# Nanobody mutations against a Big-1 domain-containing protein

Target, a Big-1 domain-containing protein: MNRENNLYNSRNWAKYLLILFVFIGIQSCYKPKSTIATITVLNDSNNSPVSGATVRLFYEDPTGINTSIIDVQNETTSEGIVNFDFSEYYKDGQAGFAVLDIEVNNTFVGVVQIEERTTTEKTVYL

Starting nanobody, numbered sequentially along the chain: QVQLQESGGGLVQAGGSLRLSCAASGTIPSNYRRGWYRQAPGKQREWVAGINRRGYTFYADFVKGRFTISRDNAKNTVFLQMNSLKPEDTAVYYCNRLLGFFSPGDDPWGKGTQVTVSS

All structures and binding outcomes here are computed, and none has been measured.

## R33N, R54Y, Y56N and L99Q

Binder R33 and R54 form salt bridges with target D101 and E103, respectively. Binder Y56 rests on target F108, while binder L99 has no steady partner. In predicted binding, this mutant is a step backward from the starting design, our first reference. It cannot be placed reliably on the target, though removing both arginines from an acidic patch is a plausible cause.

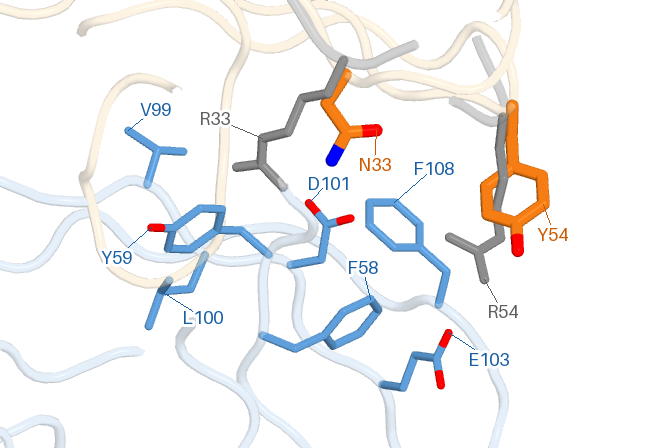
R54Y and R33N overlaid on the reference pose, with old side chains gray, new ones orange and target residues, including D101, E103 and F108, blue. Throughout, dashed lines are the polar contacts of just the one model drawn; the text counts only contacts that most of the models share.

## I28V, N52S and F102L

Binder I28 makes no lasting contact, N52 grazes target D101 and F108, and binder F102 lies against target A95 and G96. Applied to the reference, these mutations are predicted to disfavor binding. The pose becomes uncertain, so contacts cannot tell us why.

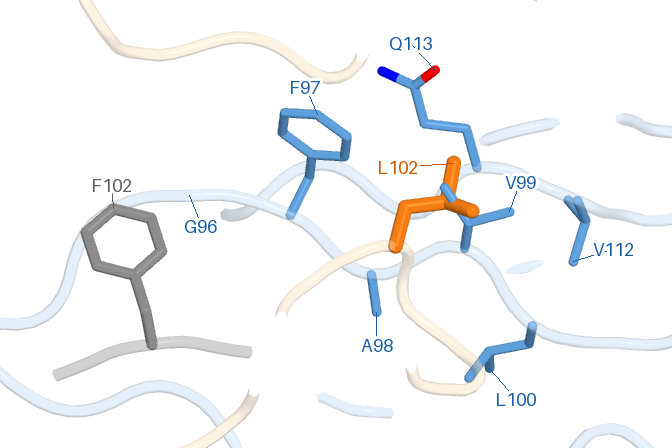
F102L overlaid on the reference pose, near target G96, F97 and A98.

## Y32L, R33I, F101Y and F102L

In CDR1, Y32 sits on target P62 and R33 pairs with target D101. In CDR3, F101 and F102 lie along target A95 to F97. These mutations would seem to leave predicted affinity lower. No dependable pose emerges; losing R33 is again a suspect.

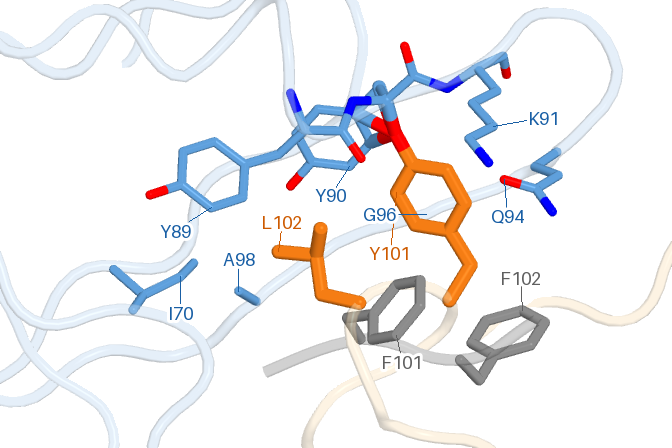
F101Y and F102L with target I70, Y89, Y90 and Q94.

## Y56F, G100P, F101I and S103P

Binder Y56 contacts target F108, binder G100 and F101 only brush the surface around target F97, and binder S103 has no steady partner. With these mutations, the reference is expected to be roughly matched, and it stays. The pose shifts, and I101 meets target Y90 and A98 and forms a backbone hydrogen bond with target F97, without an evident net benefit.

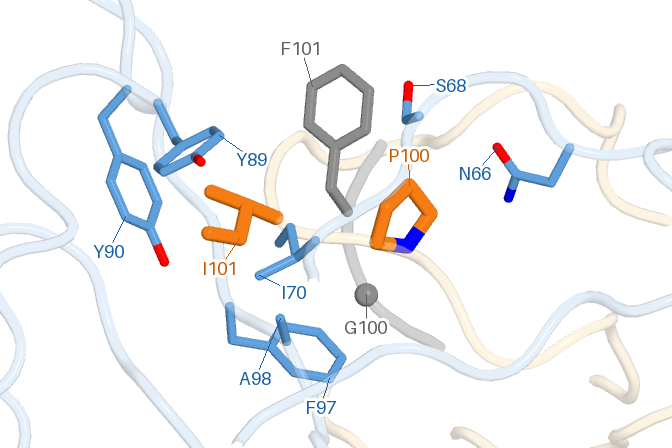
F101I and G100P with target Y90, F97 and A98.

## R53K, L98G, G100H and P104A

In CDR2, R53 forms a salt bridge with target E60. In CDR3, G100 touches the target lightly, while L98 and P104 make no stable contact. For modelled binding, this is a step back from the reference. Without a trustworthy pose, the cause remains open.

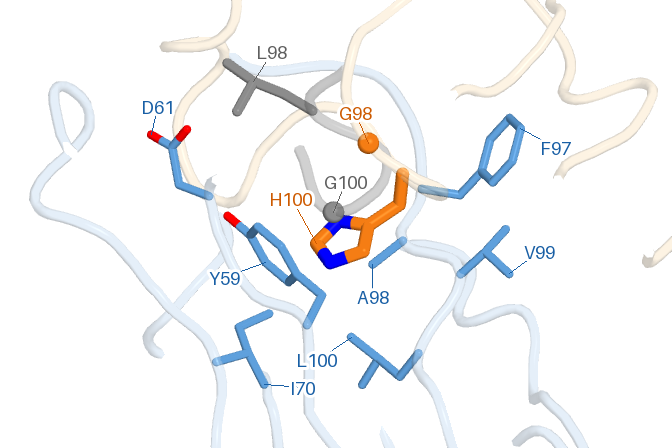
G100H and L98G overlaid on the reference pose, near target Y59, I70 and F97.

## Y32F, Y56F and S103L

Binder Y32 and Y56, which lie on target P62 and F108, lose their hydroxyls, and the binder's unengaged S103 becomes leucine. Together the changes disfavor computed binding. The mutant has no well-defined pose from which to explain the loss.

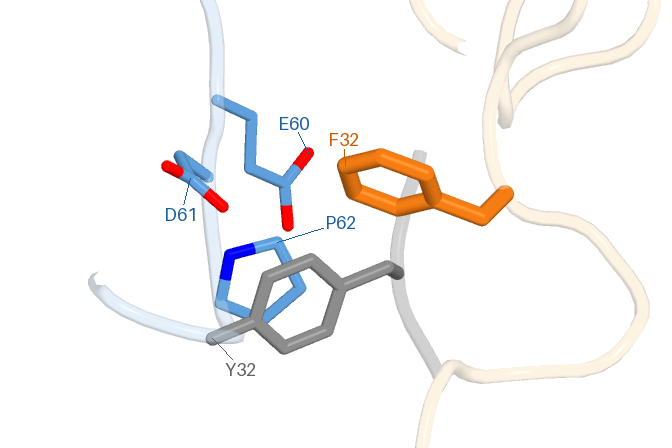
Y32F beside target E60, D61 and P62.

## R54Y, L98M and G100P

Binder R54 pairs with target E103 and leans on target F108. In CDR3, L98 has no steady partner and G100 skims target Y59 and F97 to V99. These mutations appear to leave predicted affinity far higher, and the mutant becomes the reference.

Y54 keeps both target partners, now hydrogen bonding to E103, and M98 grazes target Y59. P100 nestles against target Y59, S68, I69 and I70, with a backbone hydrogen bond to target Y90. Binder Y32 and R97 also gain contacts. Proline may stiffen the loop while adding nonpolar surface, but G100P and R54Y have each appeared in mutants that brought no gain, so the credit belongs to the combination.

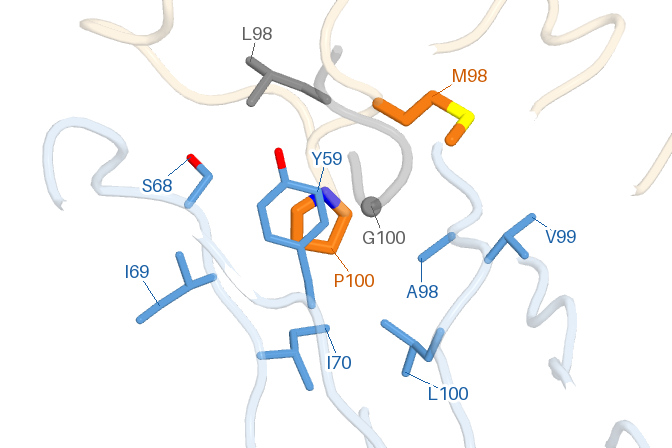
G100P and L98M with target Y59, S68, I69 and I70.

## Y32I, R33E and D106I

Binder Y32 now hydrogen bonds to target Y59, D61 and N66. Binder R33 holds target D101 and the backbone of target V99, and binder D106 bonds to target S68. If these mutations are made, the reference is expected to remain the better binder. The pose shifts and those polar contacts disappear. A glutamate near target D101 probably adds repulsion, though its share is not isolated.

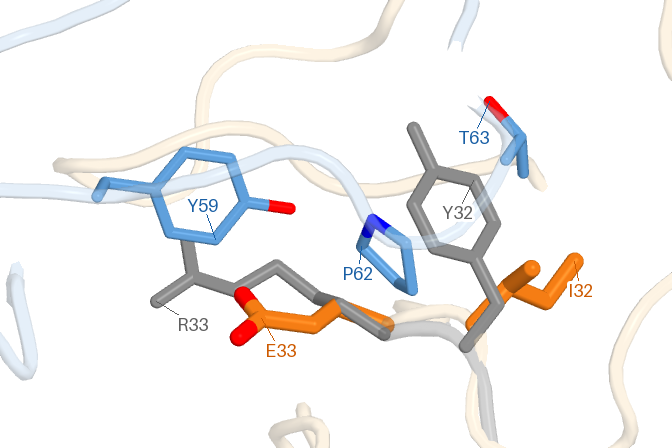
Y32I and R33E near target Y59, P62 and T63, with the reference overlaid on the new pose.

## D106L

Here only the CDR3 aspartate that hydrogen bonds to target S68 changes. In predicted binding, this is a large step backward. Leucine finds no steady partner, and the bonds from binder Y32 to target N66 and binder R97 to target Y59 also go. The aspartate may therefore help seat the loops in this pose, through a bond that neither leucine nor isoleucine can supply.

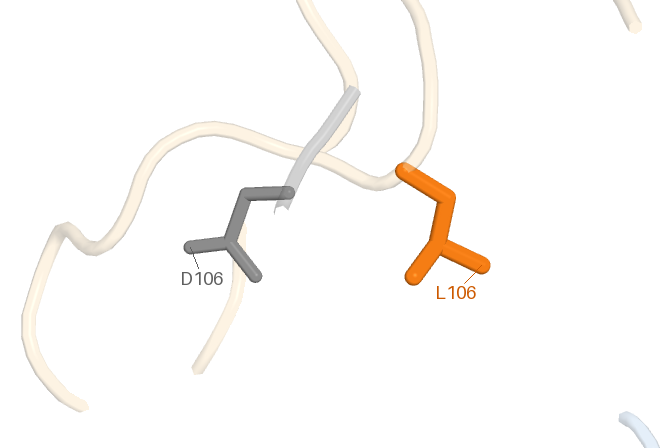
D106L with the reference overlaid on the new pose and no target residue near enough to draw.

## Y32P, Y54A and F102W

Binder Y32 lies over target D61 and P62, binder Y54 engages target E103 and F108, and binder F102 just reaches target Q94. Applied to the reference, the set is modelled as unfavorable to binding. In the shifted pose, P32 and A54 lose hold of the target, and W102 still only grazes it. Removing the tyrosines is the likeliest cost.

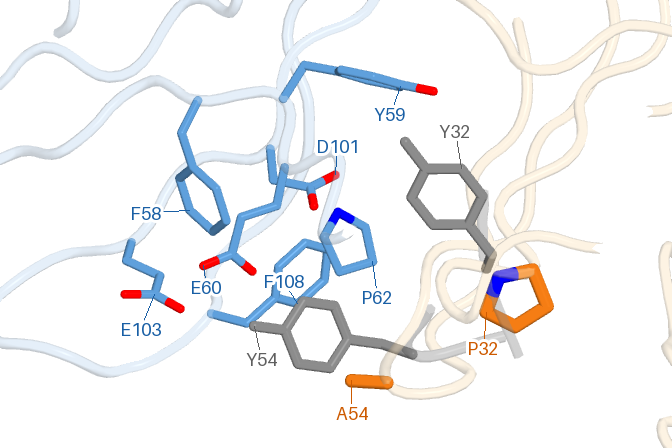
Y32P and Y54A with target P62, E103 and F108.

## L99V, P100K and F101M

This CDR3 stretch covers a largely aromatic and aliphatic target surface, including Y59, I70, Y89 and Y90. The mutations would seem to leave computed affinity much lower. There is no reliable pose, but exchanging a rigid proline for a flexible, charged lysine may suit that surface poorly.

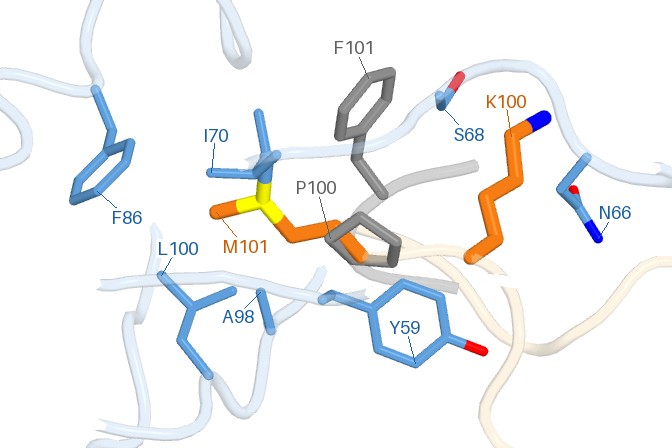
F101M and P100K with target Y59, S68 and I70.

## P29Y, R53F, F58Y and L99I

Binder P29 touches target T63, and R53 pairs with target E60. Binder F58 covers target V99 and V111, and binder L99 meets target Y59 and N66. With these mutations made, the reference is still predicted to bind better. F53 trades the salt bridge for contact with target P62, I99 loses target Y59, and binder R33 loses its bond to the target backbone. Any of these could contribute.

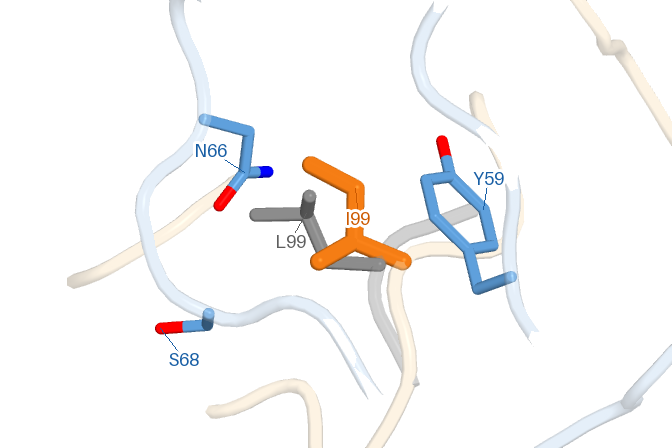
L99I with target Y59, N66 and S68.

## R53K, L99G, F102V and S103D

Binder R53 again starts paired with target E60, and L99 against target Y59 and N66. Binder F102 and S103 merely brush target Q94 and S68. In predicted binding, this mutant improves on the reference and replaces it.

K53 preserves the salt bridge, while G99 and D103 make little or no contact. V102 lies against target F97 and bonds to it backbone to backbone, as binder P100 now does with target V99. Binder Y32 gives up its bonds to target Y59 and D61. Perhaps glycine's flexibility and valine's taste for extended structure let CDR3 align with the target strand, although neither is tested alone.

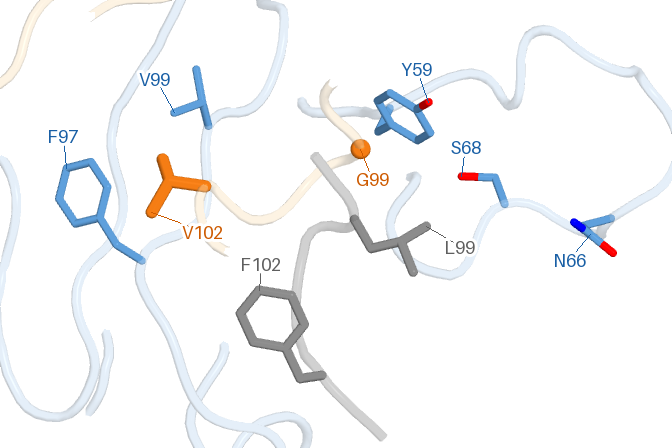
L99G and F102V with target Y59, F97 and V99.

## Y32A

Binder Y32 now rests only on target P62. Cutting it back to alanine is predicted to be about neutral for binding, and the reference keeps its tyrosine. A32 scarcely reaches that proline, while binder P100 picks up target I70. The ring seems dispensable in this pose.

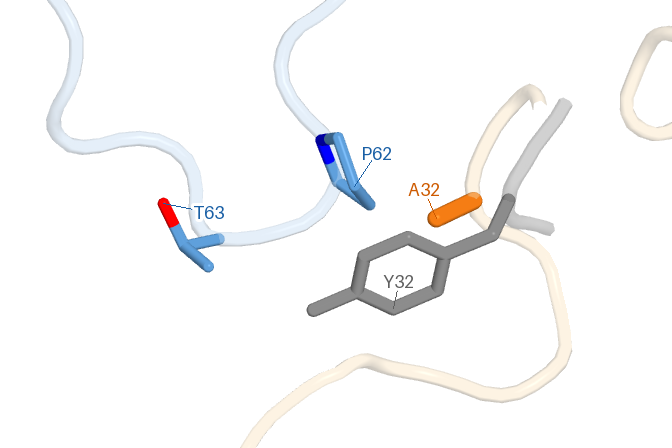
Y32A beside target P62 and T63.

## Y32F, Y56M, F58I and F101Y

Binder Y32 touches target P62, binder Y56 and F58 cover target V99, F108, G110 and V111, and binder F101 meets target I70, Q94 and A98. These mutations appear to leave modelled affinity far lower. Both M56 and I58 lose target V111. Hydrogen bonds from binder Y54 to target E103 and binder V102 to target F97 also vanish. The CDR2 rings may position their neighbors, but the effects cannot be separated.

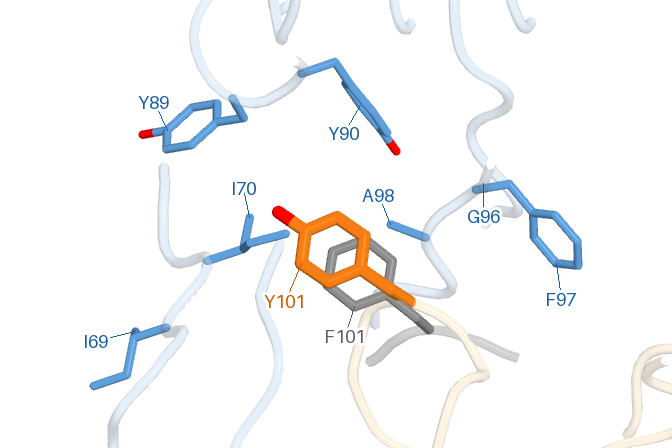
F101Y with target I70, Y90 and A98.

## Y54L

In CDR2, Y54 lies against target D101 and F108 and hydrogen bonds to target E103. With leucine there, the reference is expected to be much the better binder. L54 retains only target F108. The site seems to want a side chain that both packs and reaches the carboxylate, as tyrosine and arginine do and leucine and alanine cannot.

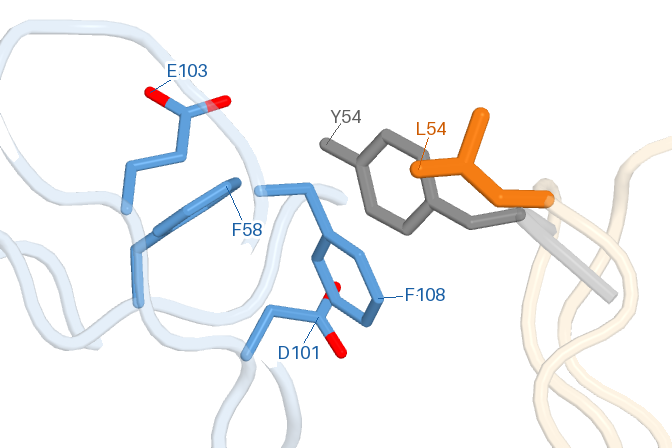
Y54L with target D101, E103 and F108.

## Y59Q

The binder's own Y59, in CDR2, makes a backbone hydrogen bond to target Q113. In computed binding, Y59Q is an improvement, and it is carried forward. Glutamine makes the same bond, so the contacts do not explain the gain.

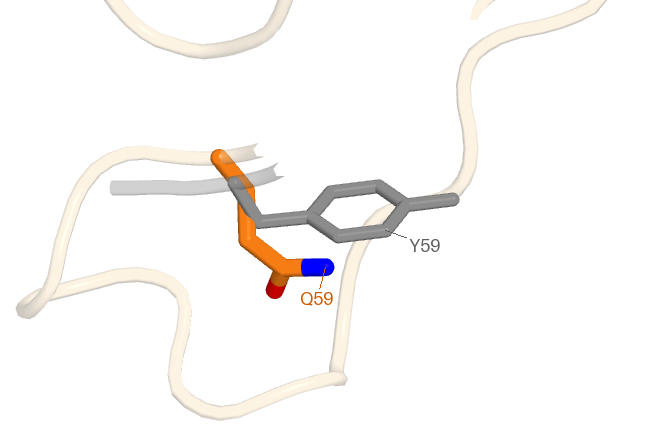
Binder mutation Y59Q, with no target residue near enough to draw.

## V102I

In the current reference, binder V102 sits against target F97. Enlarging it to isoleucine is predicted to disfavor binding. I102 touches the same residue, so the contacts offer no explanation, though the extra bulk may fit less well.

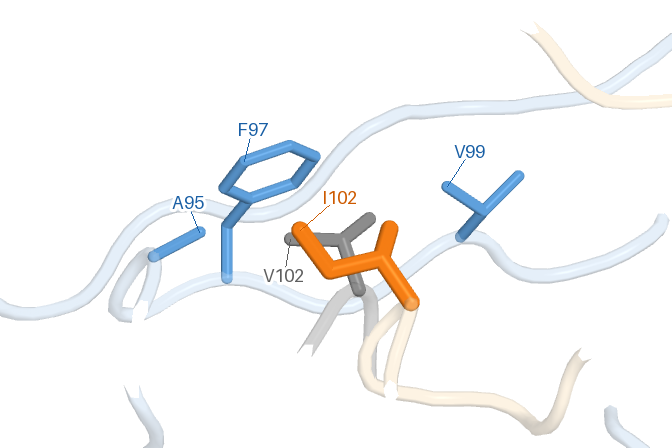
V102I with target A95, F97 and V99.

## The final design and what the target wants

The best design is the one obtained with Y59Q, which also carries R53K, R54Y, L98M, L99G, G100P, F102V and S103D. It is predicted to bind far better than the start, with moderate confidence in the modelled interface.

Final sequence: QVQLQESGGGLVQAGGSLRLSCAASGTIPSNYRRGWYRQAPGKQREWVAGINKYGYTFQADFVKGRFTISRDNAKNTVFLQMNSLKPEDTAVYYCNRMGPFVDPGDDPWGKGTQVTVSS

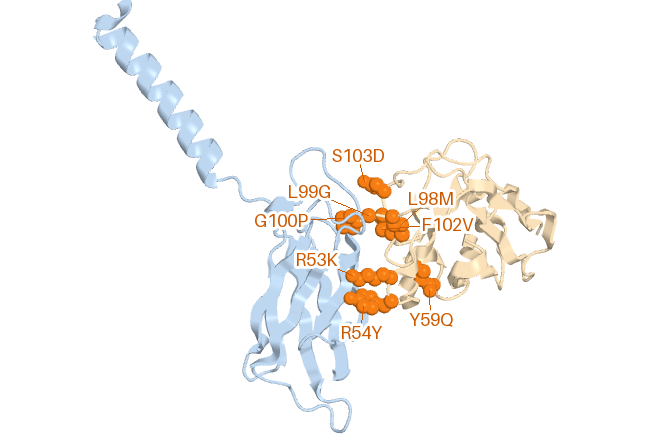
The final complex, with the target pale blue, the binder pale orange and side chains that differ from the start as orange spheres.

The predictions favor polar partners for the target's acidic residues: binder R33 and N52 for target D101, a positive side chain at binder position 53 for target E60, and binder Y54 for target E103. Of these, only Y54 is supported by a single mutation. Alongside, they favor aromatic rings at binder positions 56 and 58 over target V99, F108 and V111, and glutamine over tyrosine at binder position 59, for reasons unknown.

In CDR3, the favored arrangement has P100 against target Y59 and backbone bonded to target V99, F101 on target I70 and A98, and a compact V102 on target F97. Binder position 32 can spare its ring once this arrangement is in place.

The predictions argue against removing or reversing the binder's positive charges at 33 and 53, placing an aliphatic residue at 54 or lysine at 100, and enlarging V102. Binder D106 is also worth keeping: although it is absent from the final contacts, leucine there is predicted to be very costly in an earlier reference.